The target was a transcription regulator from a Thorarchaeota archaeon, containing an AsnC/Lrp ligand-binding domain. The binder was an antibody Fv, with each chain, heavy (HC) and light (LC), numbered sequentially. All structures and binding effects were predicted by computer, not measured.

Target sequence, possibly a single domain: MTVTAYILLNVEMSAQPAVLEALKKMEPIREVHIIFGAFDIIVKAEFEDNVHLGSFIVDELKSLEGVLEAQTNVCAADL

Starting Fv: VH: QVQLVQSGAEVRKPGASTKVSCKASGYDLTSFNIHWVRQAPGQGLEWMGIILTKKGTATYAQKLQGRVTMTRDTSTSTVYMELSSLRSEDTAVYYCARIDTSNKPARNALAYWGQGTLVTVSS VL: QSVLTQPSSVSGTPGQRVTISCSGSSSNIGGNDVNWYQQLPGTAPKLLIYGDSYRASGVPDRFSGSKSGTSASLAISGLQSEDEADYYCAAYDSSLGEDVFGGGTKLTVL

Computed backbone of the complex, before any changes:
Amino acid sequence: MTVTAYILLNVEMSAQPAVLEALKKMEPIREVHIIFGAFDIIVKAEFEDNVHLGSFIVDELKSLEGVLEAQTNVCAADL
Amino acid sequence: QVQLVQSGAEVRKPGASTKVSCKASGYDLTSFNIHWVRQAPGQGLEWMGIILTKKGTATYAQKLQGRVTMTRDTSTSTVYMELSSLRSEDTAVYYCARIDTSNKPARNALAYWGQGTLVTVSS
Amino acid sequence: QSVLTQPSSVSGTPGQRVTISCSGSSSNIGGNDVNWYQQLPGTAPKLLIYGDSYRASGVPDRFSGSKSGTSASLAISGLQSEDEADYYCAAYDSSLGEDVFGGGTKLTVL
Repeated sequence: MTVTAYILLNVEMSAQPAVLEALKKMEPIREVHIIFGAFDIIVKAEFEDNVHLGSFIVDELKSLEGVLEAQTNVCAADL
Repeated sequence: QVQLVQSGAEVRKPGASTKVSCKASGYDLTSFNIHWVRQAPGQGLEWMGIILTKKGTATYAQKLQGRVTMTRDTSTSTVYMELSSLRSEDTAVYYCARIDTSNKPARNALAYWGQGTLVTVSS
Repeated sequence: QSVLTQPSSVSGTPGQRVTISCSGSSSNIGGNDVNWYQQLPGTAPKLLIYGDSYRASGVPDRFSGSKSGTSASLAISGLQSEDEADYYCAAYDSSLGEDVFGGGTKLTVL
């Protein structure tokens, strides 16, 4: 795993339980947290490369029912 | 343009079931989830649950868990709410509703409402 | 009772400013958007305010919403007779996993 991303989600809040359940089943996802502020959920995910990250965002994450917005933040350096 | 049109008023006996329909028009049903909210006579609003219209999965209020089922039929652009084991306290107007995403912060702000369906449970 | 607390009634005279309070907790108002609905007799609720303070389309600017901590407020300035209605606050509650409403406030215009 060479690419780490933190993904911020806005959701239709009453759909949040279903979104959280779906996120937990997704292989690339390492952490899921409910957060306060401009976004509702933060996700830590790990990928083989940027192509796999891009495919996941388009094919899996943005297709979840109840996800209104997703902002992806790719980690630049090891922490 | 966006309209949610509900089925007509119903009278049911205690212990029966009721199934209220909500037909969506002016948009693709699967593009927006549908909430159900009820209001007993002279009382406030009570959220019942949400159906995720693309896949047909639902989340229900804990108070109603086990008695409520929400479904949809994409071919008729219709969602349904079924409440079983009816009691007199289930007498209410039942509304379907959805958010509007044309404004930025539209997370659970219900902008479109059906006209309401009165369900009377008469013992 | 309701998770969000509102006064059962508020009254005012035409031209006055009235406020309707909505008290909640950190799991609802404190962490999530507050929406306000107006309900005229015999009609479905109408969205009035969303996202704490944004007016819905077609809502006059004499309606305003605000939030501080775990409390929210709807203010109506220049009160008019057609403002006589029931008003509900609403928010998502993250501990319940549900939308919650206030008990409603009947506004009477004297």

The site centred on the target's Glu12, Met13 and Ser14, where a loop entered a helix, and on Glu65 in another loop. Below, residues without HC or LC belong to the target. Each mutant was built on, and compared with, the best design so far, called the reference.

## Mutant 1: HC 108

Binding after HC Asn108Asp was predicted to be stronger, and the mutant became the reference. The asparagine, in CDR-H3, had made no consistent target contact. Aspartate packed against Glu12 and Met13 and hydrogen-bonded to Ser14 and the backbone of Met13 and Ser14. A carboxylate suits the exposed backbone amides at the start of a helix, which probably explained the gain.

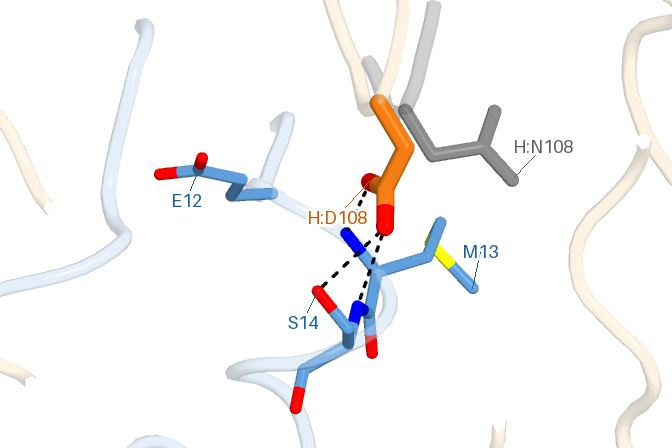
HC Asn108Asp beside Glu12, Met13 and Ser14, with the old side chain gray, the new one orange and target residues blue. These views use one predicted model apiece and draw its polar contacts as dashes; the text follows the consensus of the predictions, so the two can differ.

## Mutant 2: HC 53 and LC 92

With HC Thr53Lys and LC Tyr92His, predicted binding went down sharply. The threonine, in CDR-H2, had formed a backbone hydrogen bond with Glu65, and the tyrosine, in CDR-L3, had rested on Met13 and Ser14. The mutant could not be placed reliably, leaving the cause unresolved.

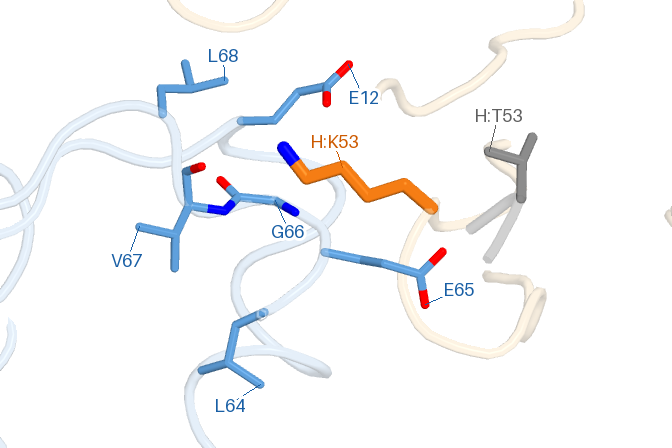
HC Thr53Lys overlaid on the reference pose, near Glu12, Leu64 and Glu65.

## Mutant 3: HC 35 and LC 32

HC His35Ser and LC Asn32Ser were tried; binding dropped steeply, according to the model. The histidine, in CDR-H1, had hydrogen-bonded to Glu12, while the asparagine, in CDR-L1, only grazed Met13. No dependable complex emerged. Serine may have been too short to reach Glu12, though neither mutation was tested alone.

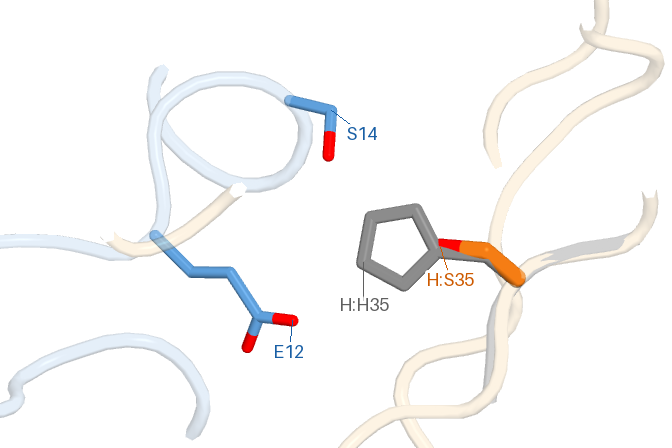
HC His35Ser overlaid on the reference pose, near Glu12 and Ser14.

## Mutant 4: HC 33 and 57

With HC Asn33Pro and HC Thr57Ile in place, the binder was expected to bind better, and both were retained. In CDR-H1, proline exchanged a hydrogen bond to Glu12 for packing against Glu12, Glu65 and Gly66. In CDR-H2, where threonine had lacked a stable contact, isoleucine lay along the helix at Ala18, Glu21 and Ala22. HC Leu52 also gained Ala18 and Val19, while HC Lys54 and HC Lys55 lost packing on Glu65. Small alanines leave room for a nonpolar partner, so covering the helix plausibly helped.

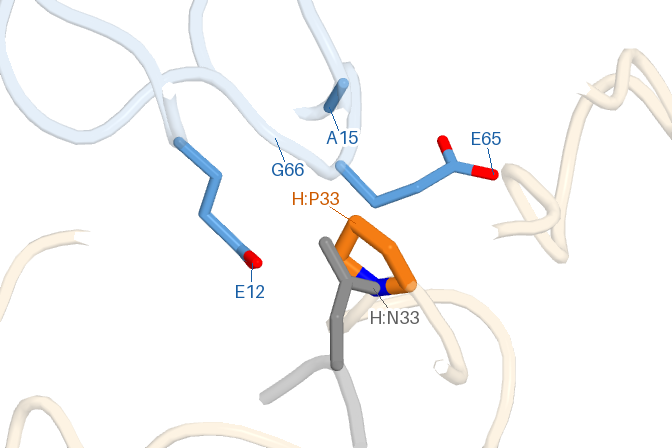
HC Asn33Pro with Glu12, Ala15, Glu65 and Gly66.

## Mutant 5: HC 32 and LC 92

The mutant with HC Phe32Tyr and LC Tyr92Ile seemed, as modelled, to bind far less strongly than the reference. Either ring at HC 32 only brushed Glu65, and isoleucine kept the tyrosine's partners, Met13 and Ser14. HC Lys55 even gained a salt bridge to Glu60. The contacts did not explain the loss.

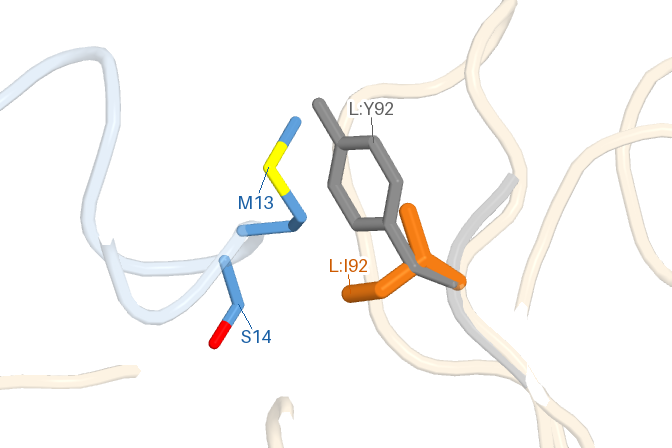
LC Tyr92Ile beside Met13 and Ser14.

## Mutant 6: HC 33 and 107

Binding after HC Pro33Arg and HC Arg107Tyr was predicted to be much weaker. The original CDR-H3 arginine had packed on Asn10 and Met13, hydrogen-bonded to Asn10 and the Val11 backbone, and formed a salt bridge with Asp40. Tyrosine lacks that charge, and arginine may have crowded the proline's place between Glu12 and Glu65. Without a trustworthy pose, both explanations remained conjecture.

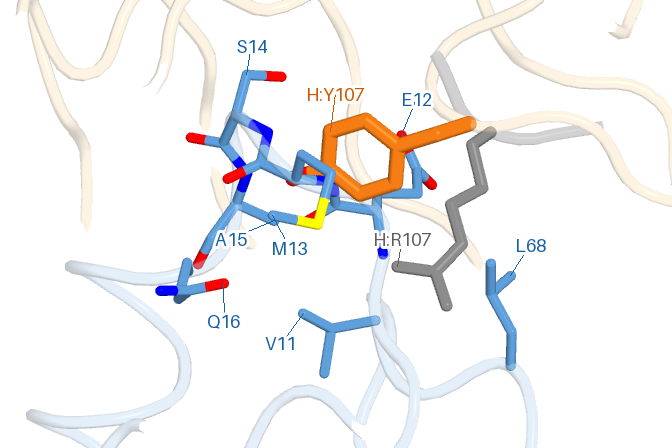
HC Arg107Tyr overlaid on the reference pose, near Val11, Glu12 and Met13.

## Mutant 7: HC 55 and LC 92

With HC Lys55Arg and LC Tyr92Val, computed binding went down heavily. Arginine kept the lysine's contact with Leu64 and added a salt bridge to Glu60. Valine retained Met13 but lost Ser14, while HC Pro33 lost its packing on Glu12 and HC Asp108 on Met13. Every replacement of LC Tyr92 had accompanied a large predicted loss, suggesting that its ring mattered, although each came with another mutation.

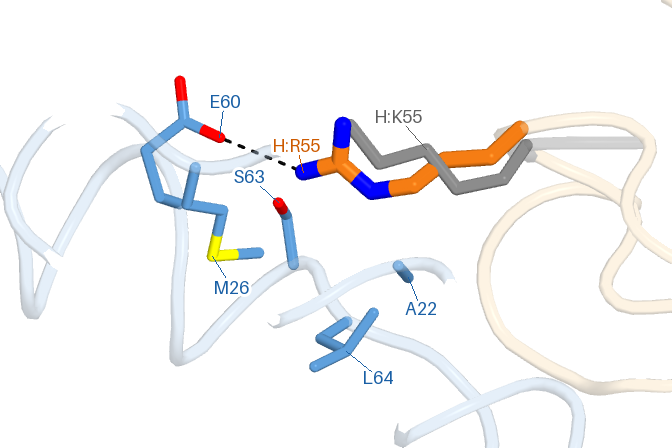
HC Lys55Arg near Glu60, Ser63 and Leu64.

## Mutant 8: HC 30

HC Thr30Lys was tried; modelled binding held about steady, and the reference stayed. Both side chains at this CDR-H1 position merely skimmed Ser63 and Glu65. The added charge was apparently too peripheral to matter.

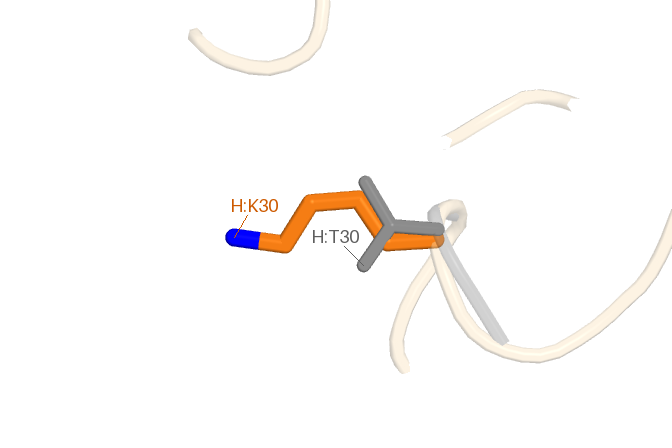
HC Thr30Lys, with no target residue close enough to be drawn.

## Mutant 9: HC 105 and LC 32

With HC Pro105Arg and LC Asn32Asp in place, the binder was expected to bind about as well, and neither was kept. The CDR-H3 proline had packed on Leu68, whereas arginine found no lasting partner. Aspartate, like asparagine, scarcely reached Met13. HC Arg107 lost Asn10, perhaps offset by new contacts of HC Lys55 with Glu60 and HC Thr59 with Ala18.

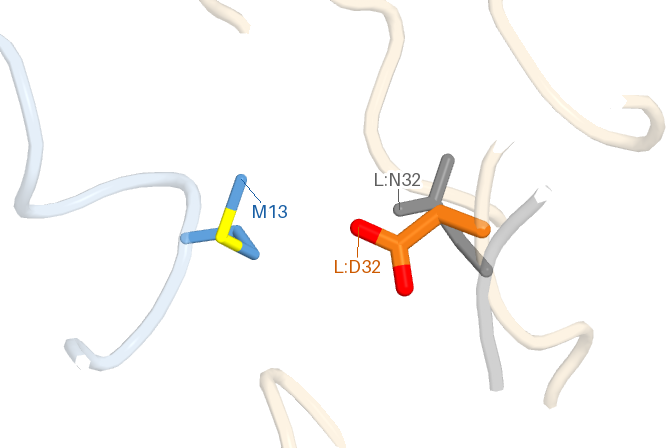
LC Asn32Asp beside Met13.

## Mutant 10: HC 53 and 55

The mutant with HC Thr53Pro and HC Lys55Val seemed, by prediction, to bind more strongly than the reference, and replaced it. Proline packed against Glu65 where threonine had made a backbone hydrogen bond. Valine kept the lysine's contact with Leu64 and added Ala22. A compact nonpolar group plausibly suited those two hydrophobic residues, and proline may have stiffened CDR-H2.

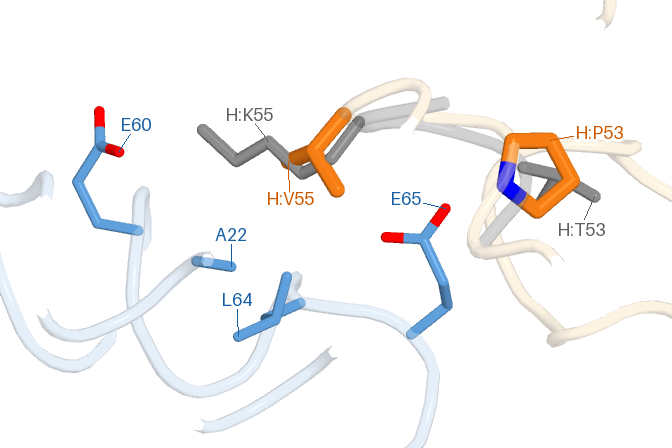
HC Lys55Val and HC Thr53Pro with Ala22, Leu64 and Glu65.

## Mutant 11: HC 99 and LC 32

Binding after HC Ile99Arg and LC Asn32Tyr was predicted to be about the same, so the reference stood. In CDR-H3, arginine preserved the isoleucine's packing on Glu12, formed a salt bridge with it and reached Leu68. Tyrosine turned a glancing contact with Met13 into packing, but HC Arg107 lost Asn10. The cost of stripping water from the charges may have cancelled the new bridge's benefit.

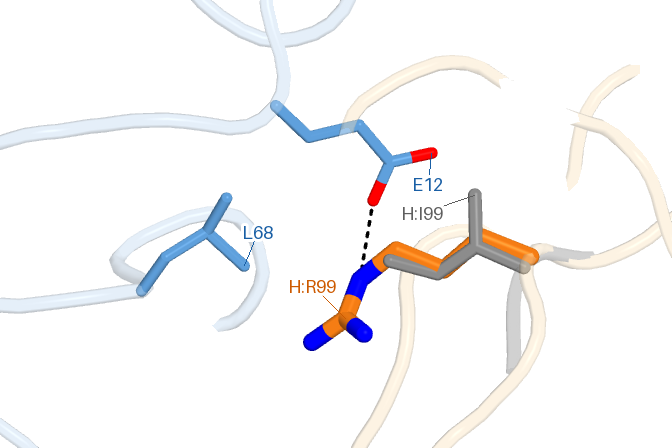
HC Ile99Arg with Glu12 and Leu68.

## Mutant 12: LC 32 and 52

With LC Asn32Tyr and LC Asp52Asn, predicted binding stayed roughly where it was, and neither was adopted. Tyrosine again settled against Met13, while LC 52, in CDR-L2, had no regular target contact before or after. Further covering Met13 apparently offered little.

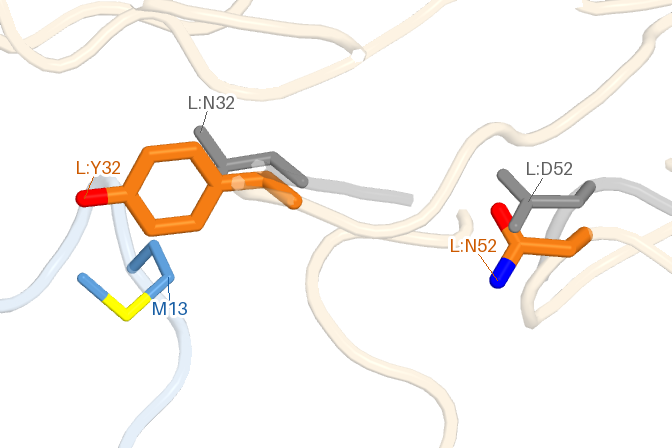
LC Asn32Tyr and LC Asp52Asn, with Met13.

## Mutant 13: HC 53

The reversion HC Pro53Thr was tried; binding dropped, according to the model. Threonine recovered its backbone hydrogen bond with Glu65 and added another, but the proline's packing was gone. This single mutation showed that proline contributed in its own right, perhaps by shaping the loop.

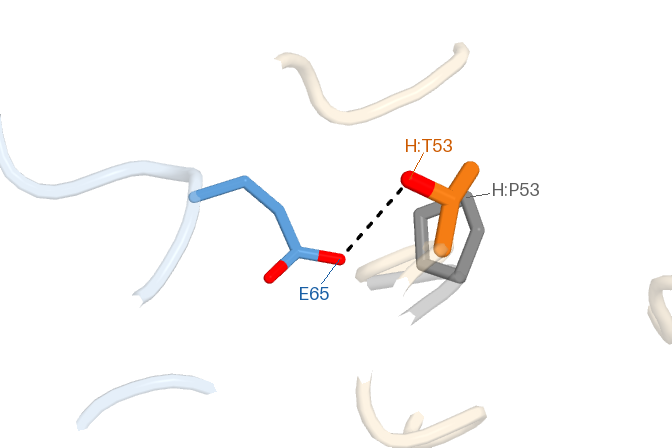
HC Pro53Thr beside Glu65.

## Mutant 14: LC 99

With LC Asp99Met in place, the binder was expected to bind much as before, and the reference was kept. The CDR-L3 aspartate had hydrogen-bonded to Ser14, which methionine hardly reached. HC Trp47 also lost Ser14 and HC Arg107 lost Asn10, while HC Ile57 gained Lys25. The hydrogen bond appeared dispensable, possibly because HC Asp108 also engaged Ser14.

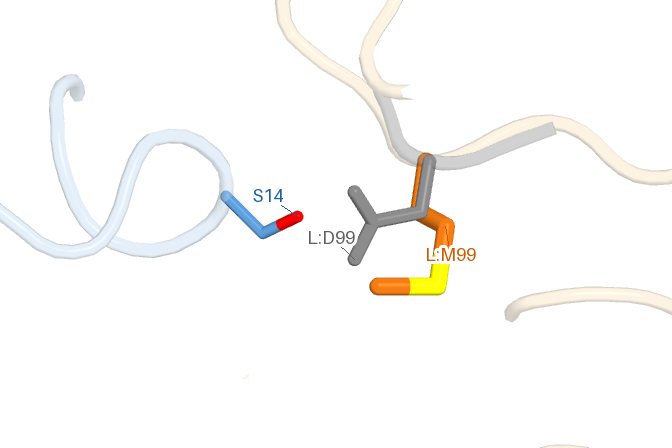
LC Asp99Met beside Ser14.

## Mutant 15: HC 54

The HC Lys54Tyr mutant seemed, as computed, to bind far less strongly than the reference. The CDR-H2 lysine had hydrogen-bonded to Ser63 and engaged Glu65 through packing and a backbone hydrogen bond. The mutant's placement was uncertain, but a rigid, neutral ring probably suited this acidic loop less well than a flexible cation.

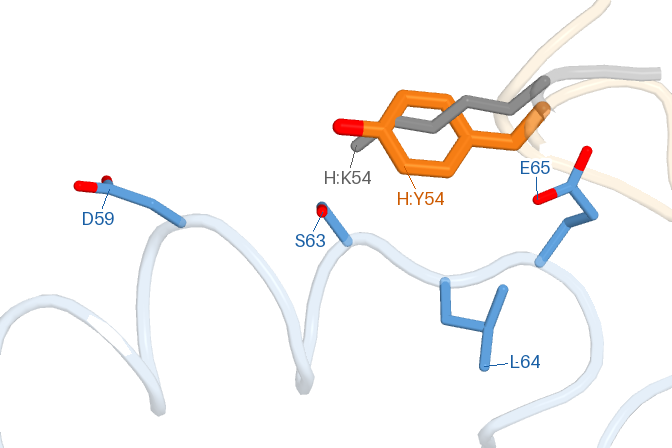
HC Lys54Tyr overlaid on the reference pose, near Asp59, Ser63, Leu64 and Glu65.

## Mutant 16: HC 57

Binding after the reversion HC Ile57Thr was predicted to be much weaker. Isoleucine had spanned Ala18, Glu21 and Ala22, whereas threonine reached only Ala18. HC Val55 also lost Leu64, and HC Arg107 its hydrogen bond to the Val11 backbone. The larger nonpolar side chain appeared to steady the interface beyond its own contacts.

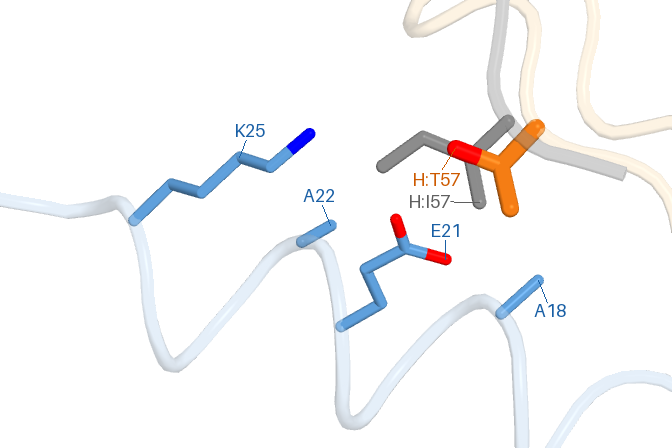
HC Ile57Thr with Ala18, Glu21, Ala22 and Lys25.

## The resulting design

The best design was mutant 10, carrying HC Asn33Pro, HC Thr53Pro, HC Lys55Val, HC Thr57Ile and HC Asn108Asp. It was predicted to bind far better than the starting Fv, with a confidently modelled interface.

Final sequence: VH: QVQLVQSGAEVRKPGASTKVSCKASGYDLTSFPIHWVRQAPGQGLEWMGIILPKVGIATYAQKLQGRVTMTRDTSTSTVYMELSSLRSEDTAVYYCARIDTSNKPARDALAYWGQGTLVTVSS VL: QSVLTQPSSVSGTPGQRVTISCSGSSSNIGGNDVNWYQQLPGTAPKLLIYGDSYRASGVPDRFSGSKSGTSASLAISGLQSEDEADYYCAAYDSSLGEDVFGGGTKLTVL

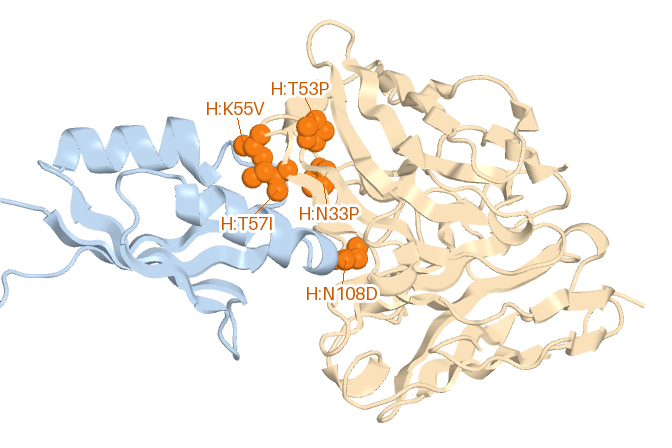
The final complex, with the target pale blue, the binder pale orange and side chains differing from the start as orange spheres.

The predictions favored a carboxylate at HC 108 for the Met13–Ser14 backbone, isoleucine at HC 57 for the helix face around Ala18 and Ala22, proline at HC 53 against Glu65, and lysine at HC 54 beside Ser63 and Glu65. Evidence from paired mutations, and thus less certain, supported compact nonpolar residues at HC 33 and HC 55, histidine at HC 35 for Glu12, arginine at HC 107 for Asp40, and tyrosine at LC 92 over Met13 and Ser14.

They disfavored threonine at HC 53 or HC 57 and tyrosine at HC 54. The substitutions tried at HC 30, 99 and 105 and at LC 52 and 99, like aspartate or tyrosine at LC 32, made little predicted difference. Overall, the modelled target favored close nonpolar packing around a few well-placed polar anchors, and no mutant that added a salt bridge improved on its reference.